Side-chain replacements in a minibinder directed at cytidylate kinase

An isoleucine on an exposed β-strand marks this site on cytidylate kinase from a TACK group archaeon: it offers a binder both a backbone to pair with and a nonpolar side chain to lean on. A helix and a lysine lie nearby. All structures and effects on binding described here are computed, and should be read as plausible estimates rather than measurements.

Target sequence: MTNMIIAIAGFHGAGKSTIAKYIAKKYNLRYISSGELFRKIAGERGVSLSELSRIAEEDPSIDYEIDNRIREEAKKGSMVGDALLSGWMLKDVADIKIWLKAPLEVRVKRIADREGRDYNEVYNETLERENSERRRFRKYYGVDLDDLSIYDYILSTHLIDLNTLIKIIDEIISNYMVRREG

Starting minibinder, 65 residues: MERYSLEGADYVSRERIGDRIYVRLRVKDDEDLVDAILRVLLQYYDRPGKRVEIEFNGNEVTIIV

A model of the two together, with the target as the first chain:
């Protein structure tokens, strides 16, 4: 309904999908996720997510396909993008760009609890994945993932109740909408 | 270091570090937290530097503008 493009970004376990899906539902926006696109590609190629990640280290076309799909969907308007690079990919068209952050140890614990996995195993996997993401996105896009200067809001997602965080996000969006009309 | 008091907040500090202002709040409950954050955002909305960071720690919050 409302023509608005919101970019939700952050590392795995920071809370992106929960927040982006909430926004999509409440504000009647299309939900577009790089994680779902990545899983779709892995399924189409008949490989695991870990194997596709290793392939992506040497083949930039996988990252380009996902990012191009996100940019093409943004041309249709009315979306929330849920991706590590969504702030950078949507930099020139997003109405609001939000980075969700939490300490690595907190994010690893969330992932391990959600997946029923050993903490140390998830820690090593997560660290490797994020180092790979930093290397690839610098190499292929010239993007420093630790450069958060493009975001309008940087919100920690730990040590706060989810419902309270949601209230704050709703106020951010509502205030934007009021000011856009003024 | 300046000390600020917002309605519903028990402790407030304001520090300038570089071109950013760090506002630290301690509040009693979640409704006061949301109200306090909004008051800070309204006070600093037009400030150069555009980006707003909000870090939570239970009943404490740091807002960087």
């Amino acid at each position: 309904m409302t023509n608005m493009i919101i970019a939700i970004a952050g590392f795995h376990g920071a809370g992106k999908s929960t927040i982006a899906k909430y926004i999509a539902k409440k504000y009647n926006l299309r939900y577009i996720s790089s994680g779902e696109l990545f899983r779709k590609i892995a399924g189409e190629r008949g490989v695991s997510l870990s194997e596709l990640s290793r392939i992506a280290e040497e083949d930039p076309s996988i990252d380009y396909e996902i990012d191009n799909r996100i940019r093409e969907e943004a041309k249709k308007g009315s979306m929330v993008g849920d991706a590590l690079l969504s702030g950078w990919m949507l930099k020139d068209v997003a109405d609001i760009k939000i980075w969700l952050k939490a300490p690595l140890e907190v994010r690893v614990k969330r992932i391990a609890d959600r997946e029923g996995r050993d903490y140390n195993e998830v820690y090593n996997e997560t660290l490797e994945r994020e180092n790979s993401e930093r290397r690839r996105f610098r190499k292929y896009y010239g993007v420093d993932l630790d450069d958060l200067s493009i975001y309008d809001y940087i919100l920690s997602t730990h040590l706060i109740d989810l419902n309270t965080l949601i209230k704050i996000i709703d106020e951010i969006i509502s205030n934007y909408m009021v000011r856009r009309e003024g | 270091m300046e000390r600020y008091s917002l309605e519903g907040a028990d402790y407030v500090s304001r520090e300038r570090i570089g071109d950013r202002i760090y506002v630290r709040l301690r509040v009693k409950d979640d409704e006061d937290l949301v109200d306090a954050i909004l008051r800070v955002l309204l006070q600093y909305y037009d400030r150069p530097g555009k980006r707003v960071e909000i870090e939570f720690n239970g009943n404490e919050v740091t807002i960087i503008v």

In the starting model, the binder's third strand runs along the target strand, with binder Val52, Ile54 and Phe56 making backbone hydrogen bonds to the stretch from target Asp152 to Ser156. The binder's first helix lies against the target helix, where binder Asp30, Val34, Ile37 and Leu38 meet target Thr164, Lys167, Ile168 and Glu171, respectively. Each mutant is made from the best design so far and compared with it.

1. In the presence of the replacement isoleucine 37 to methionine, in the binder's first helix, predicted binding to the target appears diminished. The isoleucine rests against target Ile168, whereas the mutant cannot be placed on the target with confidence. Methionine is also nonpolar but is longer and more flexible, so it may fit poorly where the helices meet. The starting design is kept.

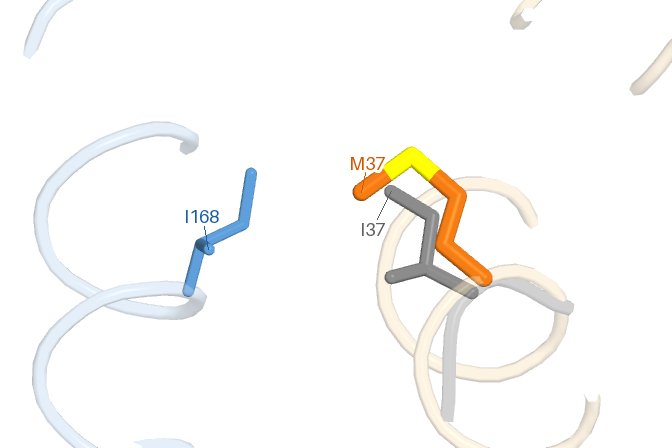
Binder isoleucine 37 to methionine beside target Ile168, with the old side chain in gray, the new one in orange and the target in blue. Each close-up shows one of several predicted models, with close polar atoms joined by dashes; the discussion ignores those that don't recur across predictions.

2. What asparagine 57 to threonine produces, in the binder's third strand, is weaker predicted binding. The asparagine only grazes target Leu159, and the mutant yields no reliable model of the complex. So slight a contact does not explain the loss, and asparagine stays.

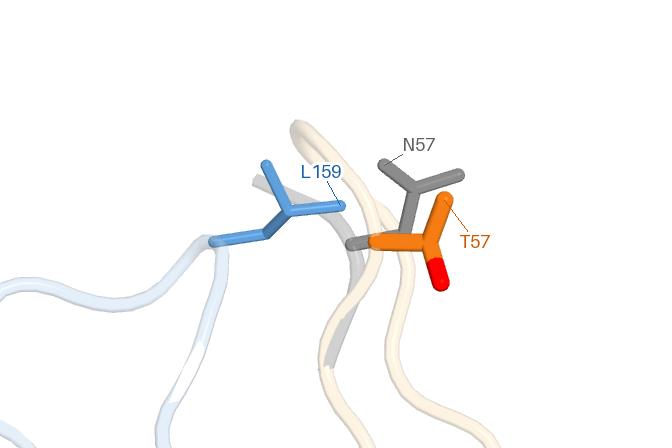
Binder asparagine 57 to threonine near target Leu159, with the mutant laid onto the earlier design's pose.

3. Under the replacement glutamate 55 to glutamine, also in the third strand, the computed affinity moves downward. The glutamate lies against target Lys101 and forms a salt bridge with it, while the mutant's position on the target is uncertain. Glutamine has nearly the same size but no charge, which suggests that attraction to the lysine is what matters here. Glutamate is retained.

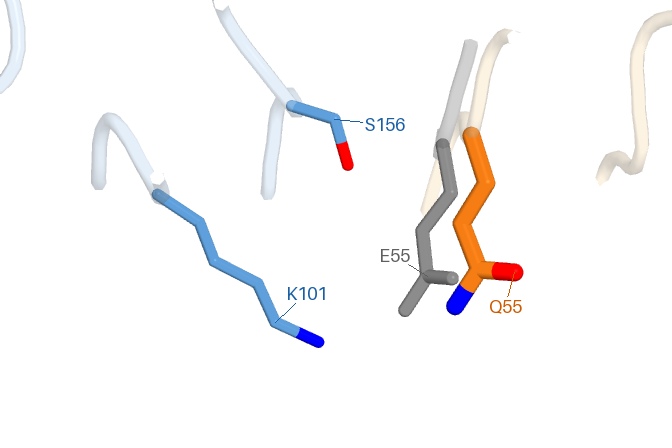
Binder glutamate 55 to glutamine, with target Lys101 and Ser156.

4. Once asparagine 57 to valine is introduced, the design is predicted to become a weaker binder. There is again only a glancing contact with target Leu159 to lose, and no trustworthy placement of the mutant. Valine and threonine both branch at the β-carbon, a shape that may be awkward at this end of the strand, although the contacts cannot confirm this. The replacement is dropped.

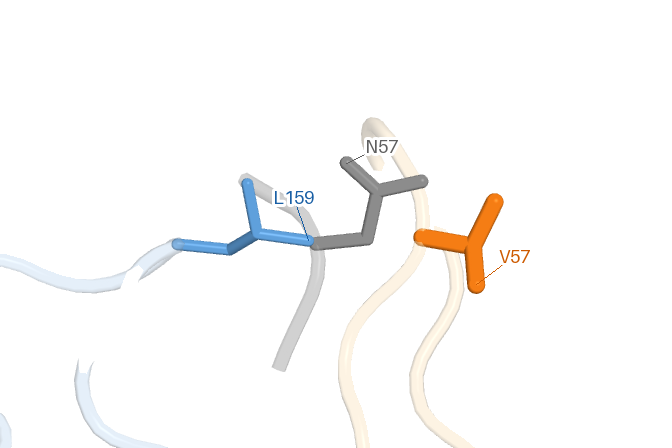
Binder asparagine 57 to valine near target Leu159.

5. Isoleucine 54 to tyrosine, in the middle of the binder's pairing strand, is predicted to disfavor binding. The isoleucine makes backbone hydrogen bonds with target Ile154 and Ser156 and sets its side chain against target Leu155. No dependable complex emerges with tyrosine, whose large ring may be hard to accommodate while the strands stay paired. Isoleucine remains.

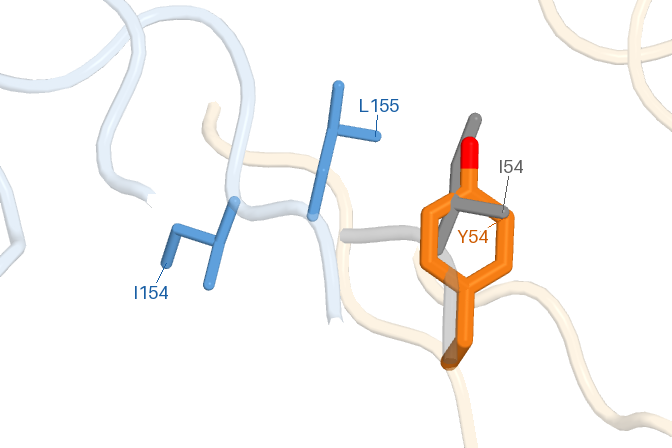
Binder isoleucine 54 to tyrosine, with target Ile154 and Leu155.

6. The valine 52 to lysine mutant seems, in the model, to bind less strongly than the best design so far. The valine, at the start of the third strand, pairs through its backbone with target Asp152 and Ile154 and touches target Tyr153. The mutant has no well-defined placement. Trading a strand-favoring residue for a flexible, charged one may be more than this particular design can absorb, and valine is kept.

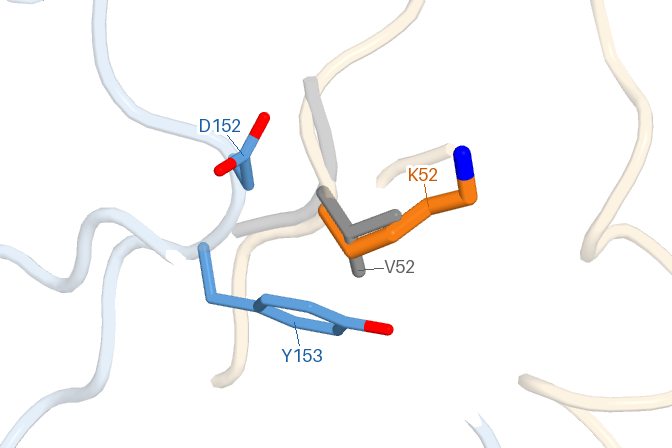
Binder valine 52 to lysine, with target Asp152 and Tyr153.

7. With isoleucine 54 to valine in place, modelled binding appears diminished. Valine keeps the branched, nonpolar character and is shorter by just one carbon, yet the mutant is not docked convincingly. It may reach target Leu155 less well; together with the tyrosine result, this suggests a space closely matched to isoleucine. The starting design still stands.

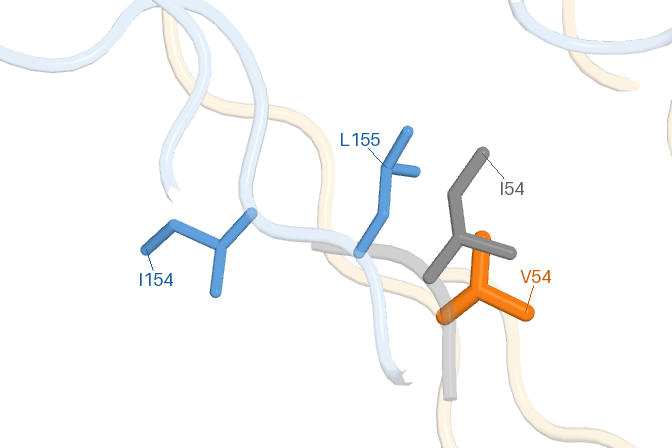
Binder isoleucine 54 to valine, with target Ile154 and Leu155.

8. What arginine 51 to proline produces, in the loop entering the binder's third strand, is far tighter predicted binding. The arginine contacts target Ile154, and the proline keeps that contact while also settling against target Ser149 and Tyr151. Its compact ring probably suits this target loop, and its restricted backbone may hold the following strand ready to pair. This mutant becomes the best design so far.

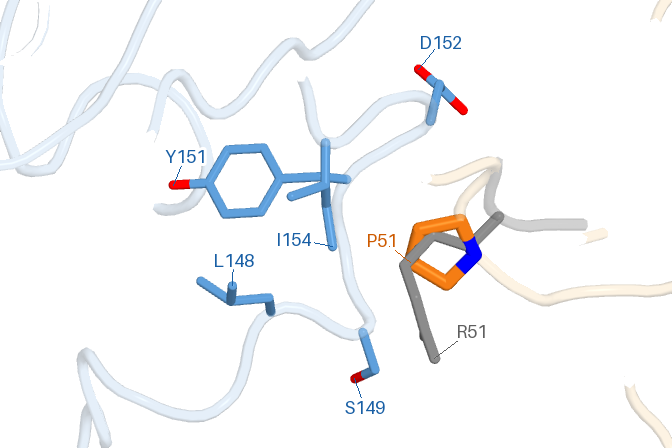
Binder arginine 51 to proline, with target Leu148, Ser149, Tyr151, Asp152 and Ile154.

9. Under the replacement leucine 38 to methionine, in the first helix, the expected affinity moves upward. The leucine touches target Glu171, and the methionine extends to target Ile172 as well, plausibly because an unbranched chain can thread farther toward that nonpolar surface. Elsewhere, binder Tyr4 now lies against target Glu171 and hydrogen bonds with it and with target Asn175, so part of the gain may be indirect. Met38 is carried forward with Pro51.

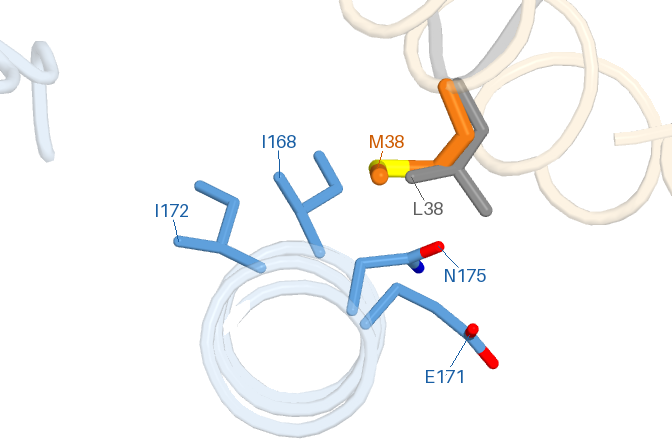
Binder leucine 38 to methionine, with target Ile168, Glu171, Ile172 and Asn175.

10. Once glutamate 55 to aspartate is introduced, the design is predicted to bind neither more tightly nor more weakly. The shorter side chain no longer rests against target Lys101 but preserves the salt bridge, and binder Glu53 gains its own salt bridge to that lysine. Set beside the glutamine mutant, which was made in an earlier background, this suggests that charge counts for more than length. The best design so far keeps glutamate.

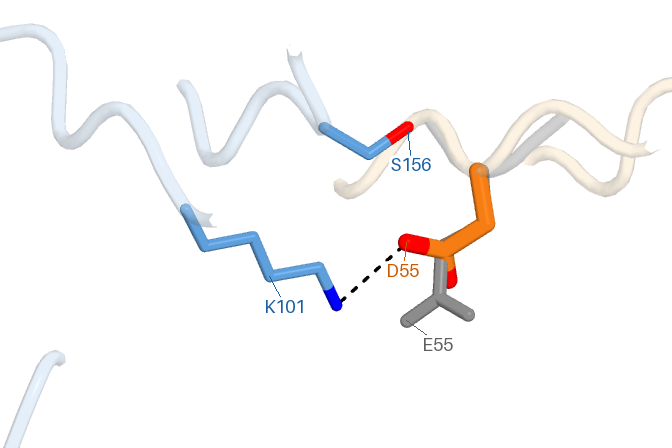
Binder glutamate 55 to aspartate, with target Lys101 and Ser156.

11. Isoleucine 54 to glutamate, within the pairing strand, strongly disfavors binding in the prediction. The isoleucine's backbone bonds to target Ile154 and Ser156 and its contact with target Leu155 give way to a complex too uncertain to interpret. A carboxylate is costly to remove from water and would find no partner in a leucine, which probably accounts for the large loss. The replacement is discarded.

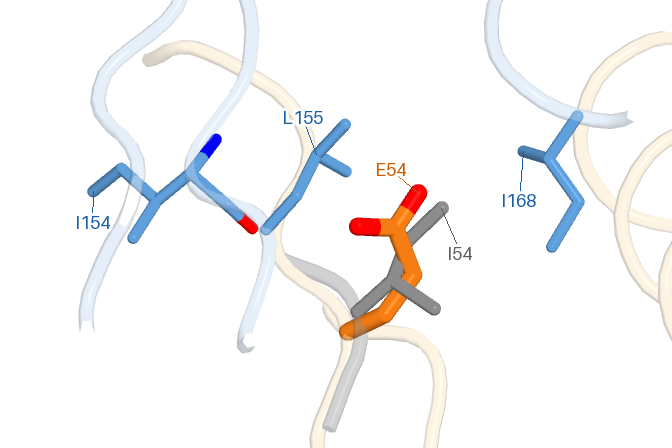
Binder isoleucine 54 to glutamate, laid onto the earlier design's pose, with target Ile154, Leu155 and Ile168.

12. The glutamate 53 to arginine mutant seems, as modelled, to bind about as strongly as the best design so far. Both side chains at this third-strand position lean on target Ile154, presumably through their nonpolar stems. The arginine brings a positive charge near target Lys101, and binder Glu55 loses its close packing with that lysine, but there is no evident net cost. Glutamate stays.

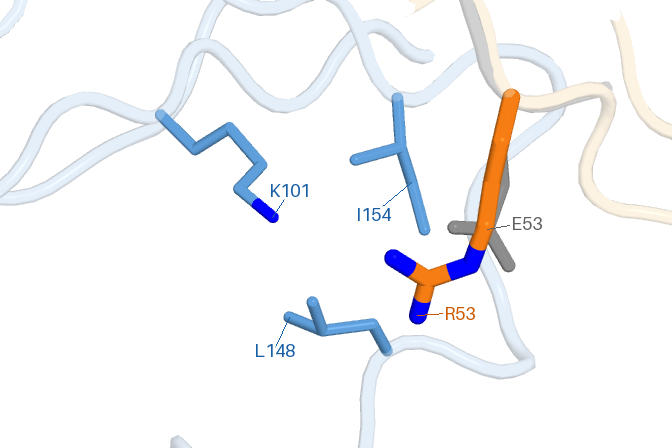
Binder glutamate 53 to arginine, with target Lys101, Leu148 and Ile154.

13. In the presence of isoleucine 37 to valine, in the first helix, computed binding appears enhanced. Valine meets target Ile168 just as isoleucine does, and binder Glu55 loses its packing against target Lys101, so the contacts alone do not explain the gain. Given the earlier loss with methionine, one inference is that a short side chain lets the helices sit together more comfortably. Val37 is carried forward with Met38 and Pro51.

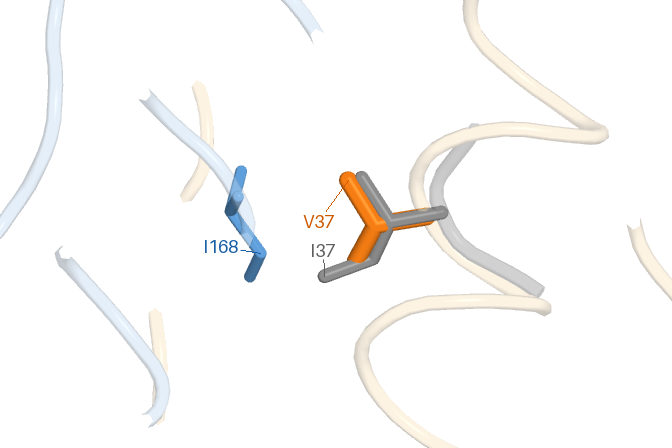
Binder isoleucine 37 to valine beside target Ile168.

14. What valine 52 to lysine produces, when repeated in the current background, is essentially unaltered predicted binding. The lysine keeps the backbone bonds to target Asp152 and Ile154 and the contact with target Tyr153. Binder Leu41 and Pro51 now also touch that tyrosine, while Pro51 leaves target Ser149 and binder Lys50 comes near the like-charged target Lys97. The same replacement is unfavorable in the starting design, so the improved interface may tolerate more. Valine is retained.

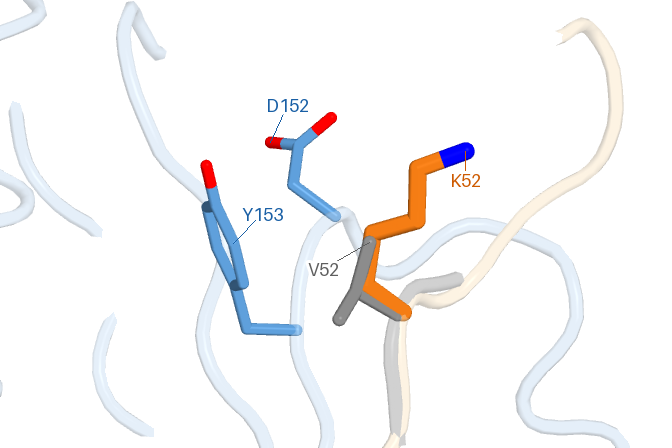
Binder valine 52 to lysine, shown with target Asp152 and Tyr153.

15. Under the replacement arginine 39 to asparagine, in the first helix, the predicted affinity does not appreciably move. Neither side chain makes a lasting contact with the target, which probably explains why a change in both length and charge has so little effect. Arginine is kept.

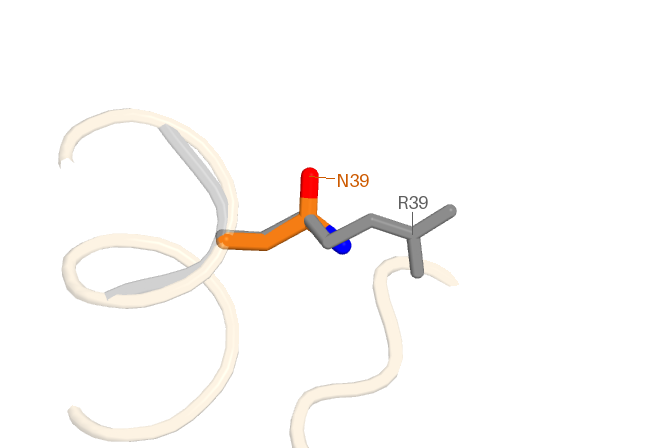
Binder arginine 39 to asparagine, with no target residue close enough to be drawn.

The best design overall combines arginine 51 to proline, leucine 38 to methionine and isoleucine 37 to valine. It is predicted to bind far better than the starting design, and its interface is modelled with confidence.

Final sequence: MERYSLEGADYVSRERIGDRIYVRLRVKDDEDLVDAVMRVLLQYYDRPGKPVEIEFNGNEVTIIV

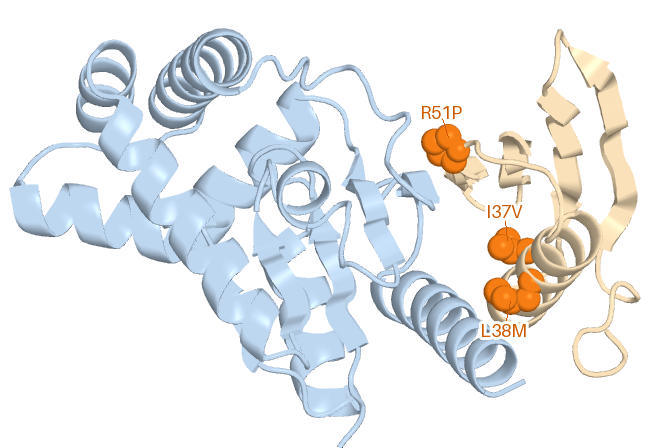
The whole final complex, with the target in pale blue, the binder in pale orange and the side chains that differ from the start as orange spheres.

The predictions favor a binder that pairs with the target strand and covers the neighboring helix. Binder positions 52, 54 and 56 supply the backbone bonds, extended in the final design by Gly58 to target Leu159. Along this segment, the preferred residues are proline at 51 against the target loop, isoleucine at 54 against target Leu155, an acidic side chain at 55 for target Lys101 and, for unclear reasons, asparagine at 57.

On the binder helix, the predictions favor a small nonpolar valine at 37 against target Ile168 and a longer methionine at 38 reaching target Ile172. Binder Tyr4, Asp30, Val34, Leu41, Leu42, Tyr45 and Phe56 also contact the target helix, although their side-chain preferences are untested. Positions 39 and 53 accept the replacements tried, and position 52 accepts lysine only in the improved background. The changes to avoid, by these predictions, are methionine at 37, a neutral glutamine at 55, β-branched residues at 57, and a smaller, bulkier or, above all, acidic side chain at 54.